Student: The target is a DUF3846 domain-containing protein from Macrococcus.

Target sequence: MMNKVIKIVNGNFDVMEMPKNREEKSKFIHDSINDTLGFNYFPNNIDLIVSDNWIANANNDPDAMFTVVLDTKTDTEYIFYGNGLIAGLDFEEGDTVPLTDKQLKYIEDNFIIKLINRFQLLIKMNI

Starting binder: SDDEIRYIGERGDIPVEIKDGKAYIRTEDGEEEITELDPSKKQQLVVYTDPDEDLVVVIIIQRNSSGSYQALINVEPLSEVENL

Backbone model:
Amino acid sequence: MMNKVIKIVNGNFDVMEMPKNREEKSKFIHDSINDTLGFNYFPNNIDLIVSDNWIANANNDPDAMFTVVLDTKTDTEYIFYGNGLIAGLDFEEGDTVPLTDKQLKYIEDNFIIKLINRFQLLIKMNI
Amino acid sequence: SDDEIRYIGERGDIPVEIKDGKAYIRTEDGEEEITELDPSKKQQLVVYTDPDEDLVVVIIIQRNSSGSYQALINVEPLSEVENL
């Protein structure tokens, strides 16, 4: 599999192939998230793409579960509802690109991706 | 932004407002400041408790791509949450 990205659905994640063609890539990203895109930058040019509207969507779901993505090396963390896509970032061009093998190894070694409910969110905040 | 954000949950509607870089929660006596927002953070987590009302409110405050703030508001009875 070439042109790798990671898709997150309900705390589960799979490595997927992202198209290189610009129009097909844009469709792939939008279909993966199925909403307006929000971009959340992690170290090492790793980008987490989620719904830009996930808070409103979560507020309408009384049974909402949340995904936590944590880079344990840098303590960089993001919490969201719905689908996620982890990809590379070409910072100079501002473009979403496939993950390199080095970035994939970094994620495998250092990232925690887990699904939590509203009660677990309270525990996480030391309440 | 100054947009009002409302909680949709079982404990009813507990409004959170964002004004002038600060987050407020509405009580029966008016607005109470809960935190000053850090504009360098895209996502911030805030807790508000009111023991007299048996209330804990956990808020995720986030700035969207348009620069507007949104809040995810979670309300639980304080008596049901361990270690509070």

All structures and effects on binding here are computational predictions, not measurements.

Is A71P in the binder an upgrade for binding?

Tutor: No, it's a large predicted downgrade. Ala71, in strand 7, only grazes target Ile55 and Asn59, and the variant has no reliable pose. Proline lacks a backbone NH and may disrupt the strand. The starting binder remains the working design.

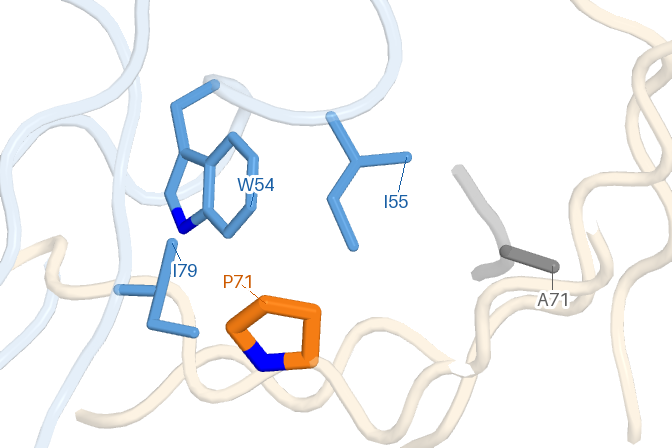
A71P on the earlier pose near target Trp54, Ile55 and Ile79, with the old side chain gray, the new orange and the target blue. The close-ups each come from a single predicted structure, whose polar contacts are dashed; a bond that most other predictions lack is treated as absent in the text.

Student: Rate L45T, V81W and E82D together for affinity.

Tutor: Negative, the prediction says. In strand 5, Leu45 rests on target Ile79 and Met125, while threonine keeps only Met125. On the helix, Trp81 meets target Leu122 as valine does, and position 82 makes no lasting contact. Reduced hydrophobic packing may contribute, but no replacement is isolated.

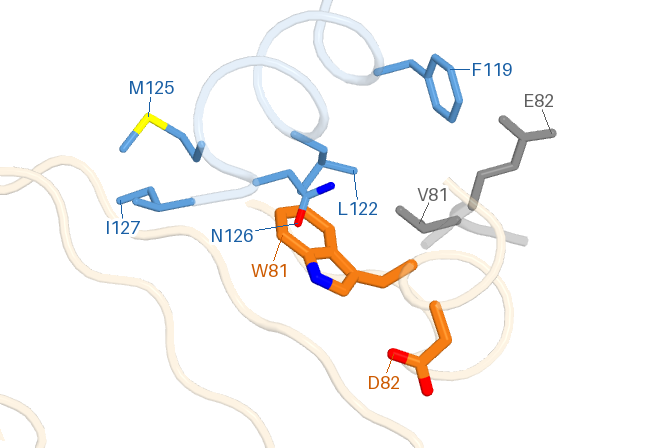
V81W and E82D near target Phe119, Leu122 and Met125.

Student: How does binding shift with Q43I, Q62G and I73R?

Tutor: It's predicted to shift downward. Gln43, in strand 5, hydrogen-bonds to the backbone of target Ile79; isoleucine lies against target Trp54 and Met125 instead. Glycine at 62, in strand 6, gives up hydrogen bonds to target Trp54 and Tyr78. Arg73 finds no steady partner, and the binder moves.

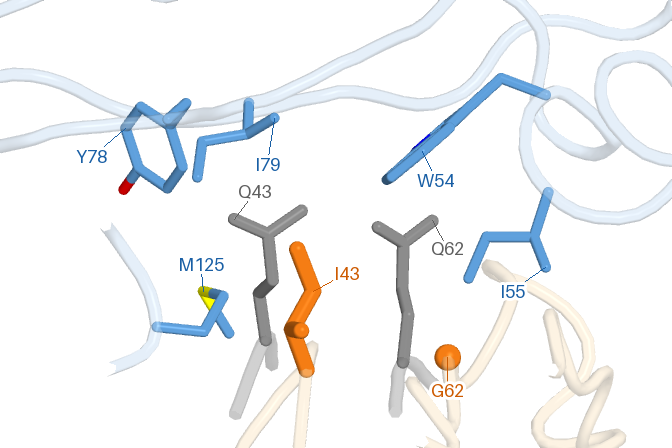
Q43I and Q62G near target Trp54, Tyr78 and Ile79.

Student: Are V58D and N64K an upgrade?

Tutor: Yes, a predicted upgrade, and both enter the working design. In strand 6, Asp58 gives up valine's contact with target Leu121 but hydrogen-bonds to target Asn126. Where Asn64 only brushes target Asp52, lysine lies against it and hydrogen-bonds to target Asn53. Opposite charges plausibly help, though the replacements share the credit.

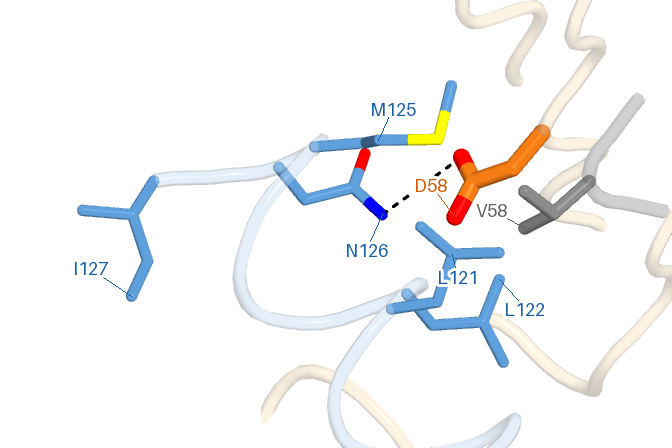
V58D near target Leu122, Met125 and Asn126.

Student: Positive, negative or null for Q70E?

Tutor: Positive, by prediction, so it stays. Both side chains rest on target Ile55 from strand 7. Elsewhere, binder Ile60 gains target Met125 while Asp58 loses target Leu122. These contacts don't clearly explain the gain.

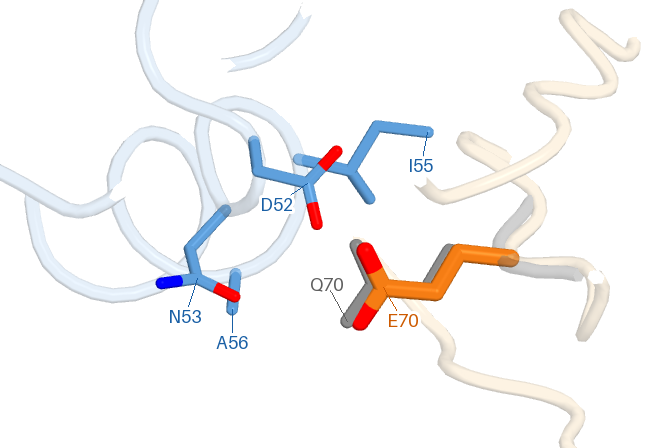
Q70E near target Asn53, Ile55 and Ala56.

Student: Does binding move with Q43I and A71S?

Tutor: It drops sharply in the prediction, leaving no dependable pose. Isoleucine cannot make side-chain hydrogen bonds as Gln43 can, and serine adds polarity at a position that scarcely meets target Ile55. Either could be responsible.

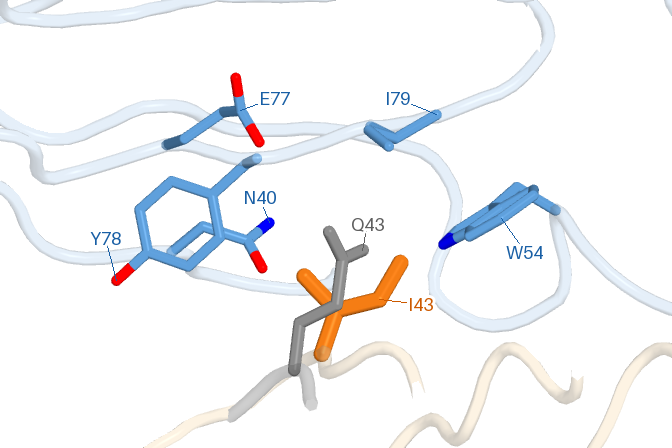
Q43I on the earlier pose near target Trp54, Tyr78 and Ile79.

Student: Do E17F, K42D and N74M improve on the working design?

Tutor: Yes, they're a predicted upgrade, and all carry forward. Loop residue Lys42 only skims the target by now, whereas aspartate nestles against target Asn40 and Tyr78, hydrogen-bonding to Tyr78 and the Tyr41 backbone. In strand 7, Met74 trades asparagine's hydrogen bond to target Arg118 for packing on Leu121. Position 17 has no steady contact either way. The loop contacts look useful, but their contribution isn't isolated.

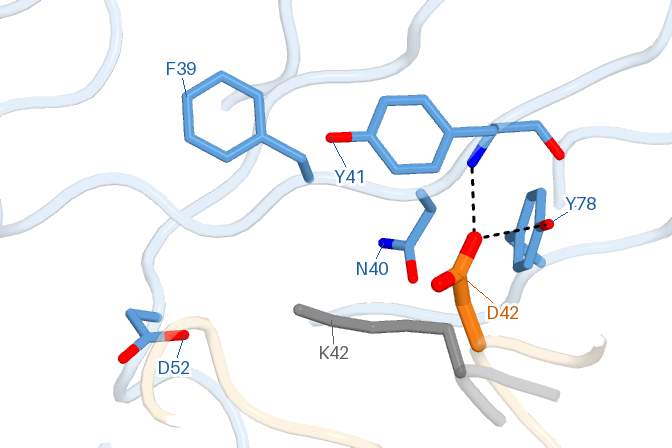
K42D near target Asn40, Tyr41 and Tyr78.

Student: How would you rate D42E?

Tutor: Strongly negative for predicted affinity. Glutamate loses aspartate's hydrogen bonds and only grazes target Phe39, Asn40 and Tyr41. The charge is unchanged, so the extra methylene probably misplaces the carboxylate.

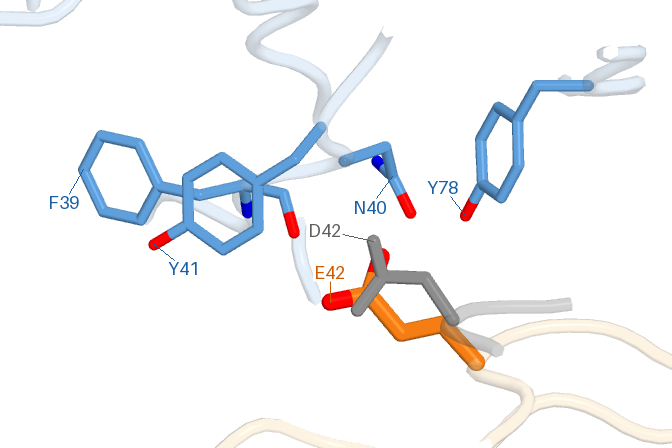
D42E near target Asn40, Tyr41 and Tyr78.

Student: Which way does K64I shift binding?

Tutor: Steeply downward, as modelled. Lys64 now lies along target Asp52 and hydrogen-bonds to its backbone, while isoleucine hardly reaches it. This acidic target loop seems to suit a long, positive side chain.

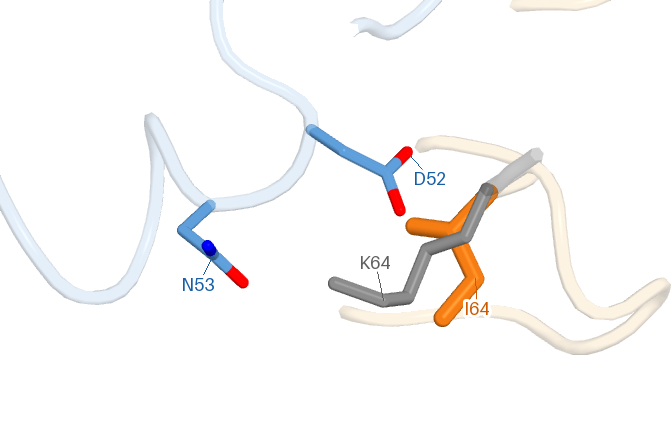
K64I near target Asp52 and Asn53.

Student: Is R6E with K64N an upgrade?

Tutor: No, a large computed downgrade. Position 6, in strand 1, has no steady contact before or after. Asn64 barely meets target Asp52, and binder Asp42 loses its hydrogen bonds. Polarity alone may not substitute for lysine, though R6E could also matter.

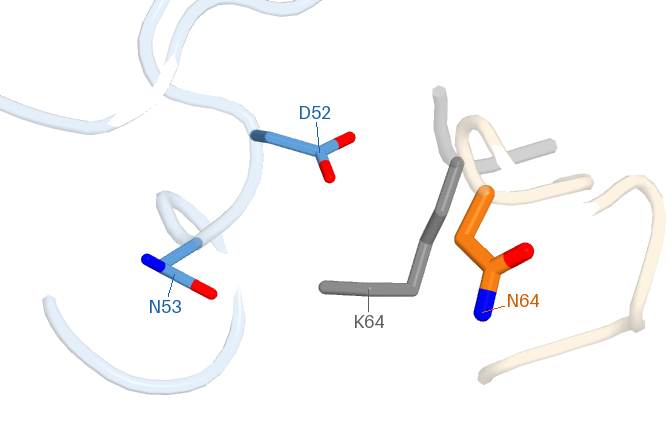
K64N near target Asp52 and Asn53.

Student: What's the rating for E70L with M74A?

Tutor: Strongly negative in the prediction, with no trustworthy pose. Leucine removes the charge beside target Ile55, and alanine is probably too short to cover target Leu121 as Met74 does. Their effects can't be separated.

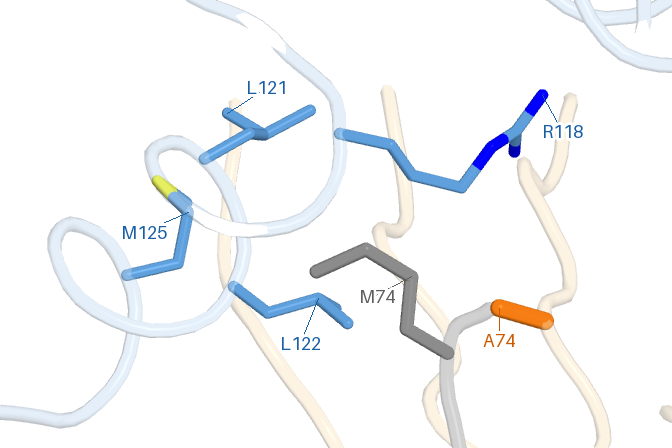
M74A near target Arg118, Leu121 and Leu122.

Student: How does binding respond to Q43W?

Tutor: It's expected to fall steeply. Gln43 touches target Tyr78 and hydrogen-bonds to the Ile79 backbone; tryptophan settles on target Trp54 and Met125 instead. The binder shifts and Asp42 loses its hydrogen bonds, so the new packing apparently can't replace the polar attachment.

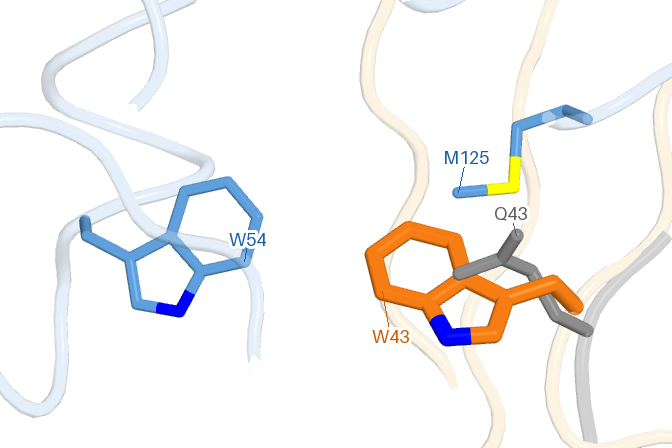
Q43W near target Trp54 and Met125, with the old binder laid onto the new pose.

Student: Is Q43M an upgrade?

Tutor: No, it's a major predicted downgrade, without a credible pose. Methionine is similar to glutamine in length and flexibility but has no amide, suggesting that the link to target Ile79 needs more than shape.

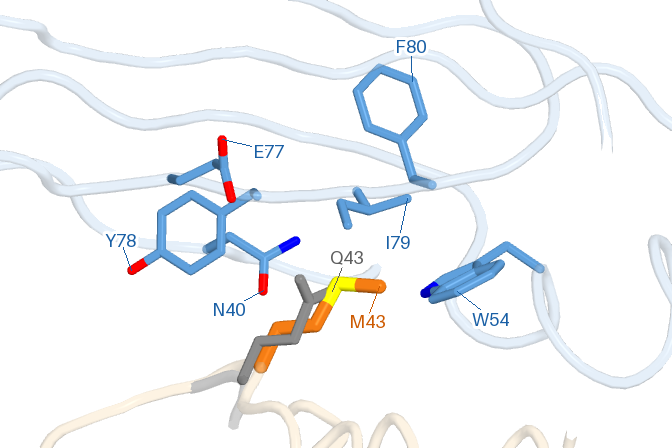
Q43M on the earlier pose near target Tyr78 and Ile79.

Student: Rate D42S, A71Y and E76K together.

Tutor: Strongly negative, computationally, and no convincing pose emerges. Serine removes the carboxylate near target Tyr41 and Tyr78, tyrosine adds bulk near target Ile55, and lysine reverses a strand 7 charge beside target Leu122. Any of these might contribute.

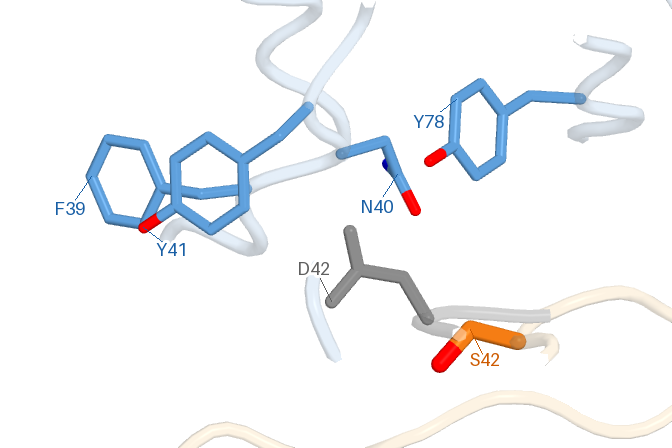
D42S near target Asn40, Tyr41 and Tyr78.

Student: Does V47Q shift binding?

Tutor: Downward, according to the prediction. In strand 5, glutamine exchanges valine's packing on target Met125 for a hydrogen bond to Asn126, and binder Asp42 loses its bond to target Tyr78. Nonpolar contact seems more valuable here.

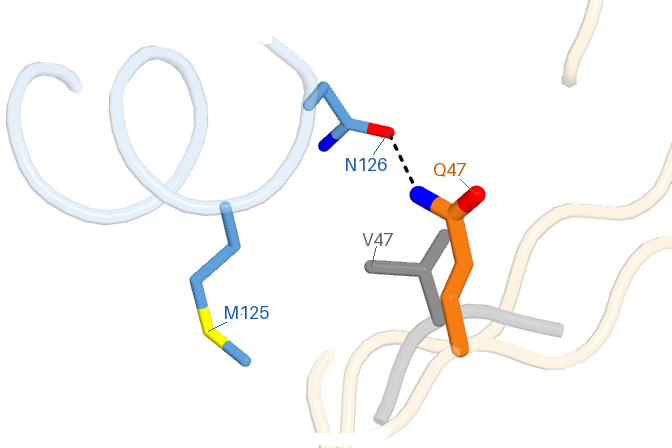
V47Q near target Met125 and Asn126.

Student: Are D42T and Q43N a step up?

Tutor: No, a long predicted step down. Thr42 only brushes target Tyr78, and Asn43 holds no steady contact, so the hydrogen bonds from both positions disappear. Asparagine keeps the amide but may be too short to reach the target Ile79 backbone.

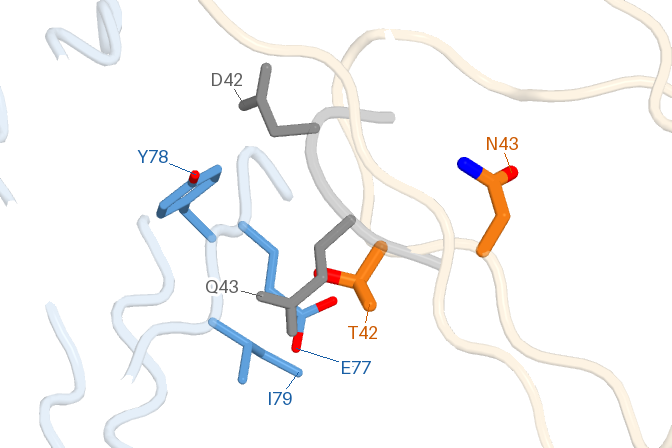
D42T and Q43N near target Tyr78 and Ile79, with the old binder laid onto the new pose.

Student: Positive, negative or null for Q43T?

Tutor: Strongly negative, as computed. Threonine touches target Met125 instead of Tyr78 and Ile79, the binder moves, and Asp42's hydrogen bonds vanish. A short hydroxyl side chain apparently cannot stand in for glutamine.

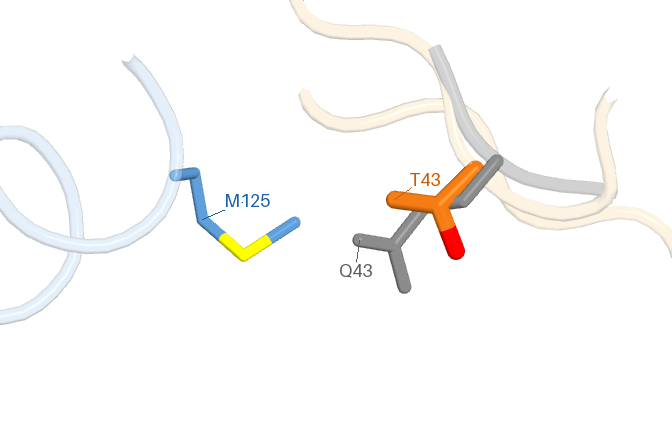
Q43T near target Met125, with the old binder laid onto the new pose.

Student: What happens to binding with I60M?

Tutor: It's predicted to drop a long way. In strand 6, methionine keeps isoleucine's contacts with target Trp54, Ile79 and Met125 and adds Leu121, yet binder Asp42 loses its hydrogen bonds. The longer side chain may alter the fit enough to loosen that loop.

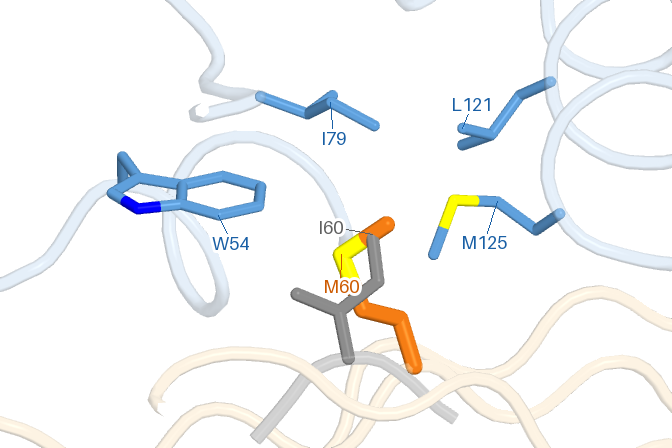
I60M near target Trp54, Ile79, Leu121 and Met125.

Student: Are R11H, Q43L and A71W an upgrade?

Tutor: No, a large predicted downgrade. In strand 1, histidine loses Arg11's hydrogen bond to target Asn59, while the Trp71 backbone gains one. Leu43 trades glutamine's hydrogen bond for packing against target Trp54, Ile79 and Met125. The binder shifts and Asp42 loses its bonds, echoing Q43W, though the other replacements may contribute.

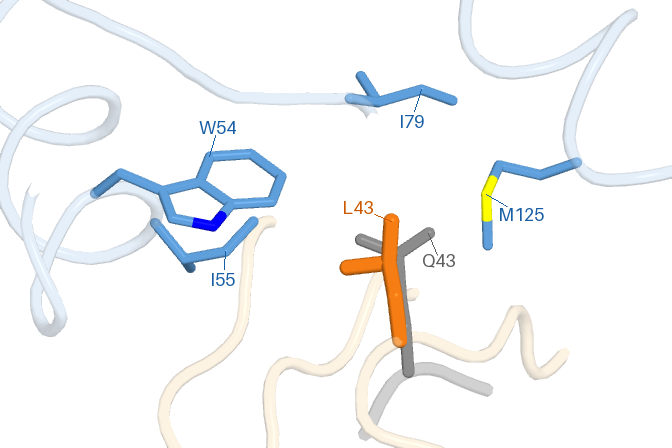
Q43L near target Trp54, Ile79 and Met125, with the old binder laid onto the new pose.

Student: Which design is best overall?

Tutor: The one carrying E17F, K42D, V58D, N64K, Q70E and N74M. It has a confidently modelled interface and is predicted to bind far better than the start.

Final sequence: SDDEIRYIGERGDIPVFIKDGKAYIRTEDGEEEITELDPSKDQQLVVYTDPDEDLVVDIIIQRKSSGSYEALIMVEPLSEVENL

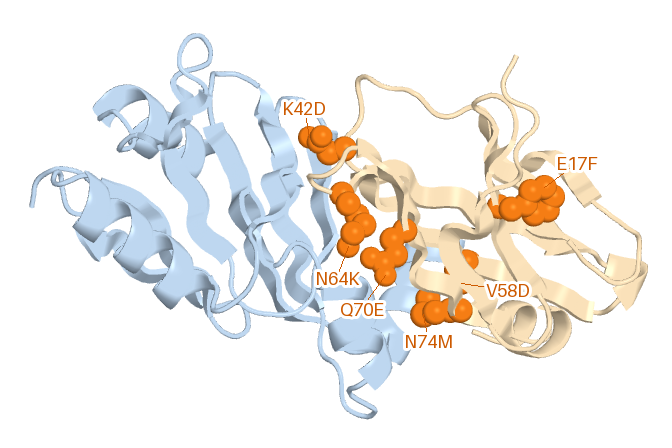
The final complex, with the target pale blue, the binder pale orange and the changed side chains as orange spheres.

Student: What does this target want from a binder?

Tutor: The predictions favor a hydrophobic center with precisely fitted polar contacts around it. Binder Leu45, Val47, Ile60, Leu72 and Met74 cover target Trp54, Ile55, Phe66, Ile79, Leu121 and Met125.

Against the target's strands, they favor a short acidic residue at binder position 42, bonding to target Tyr41 and Tyr78, and glutamine at 43, reaching the target Ile79 backbone. Long, positive Lys64 suits target Asp52, and Glu70 is preferred to glutamine. Binder Asp58 bonds to target Asn126 and Gln62 to target Asn40 and Trp54, though neither is tested alone.

The predictions argue against replacing Gln43, lengthening Asp42 or Ile60, shortening Lys64, making position 47 polar or putting proline at 71. Extra hydrophobic contact doesn't appear to pay when it costs the hydrogen bonds of binder positions 42 and 43.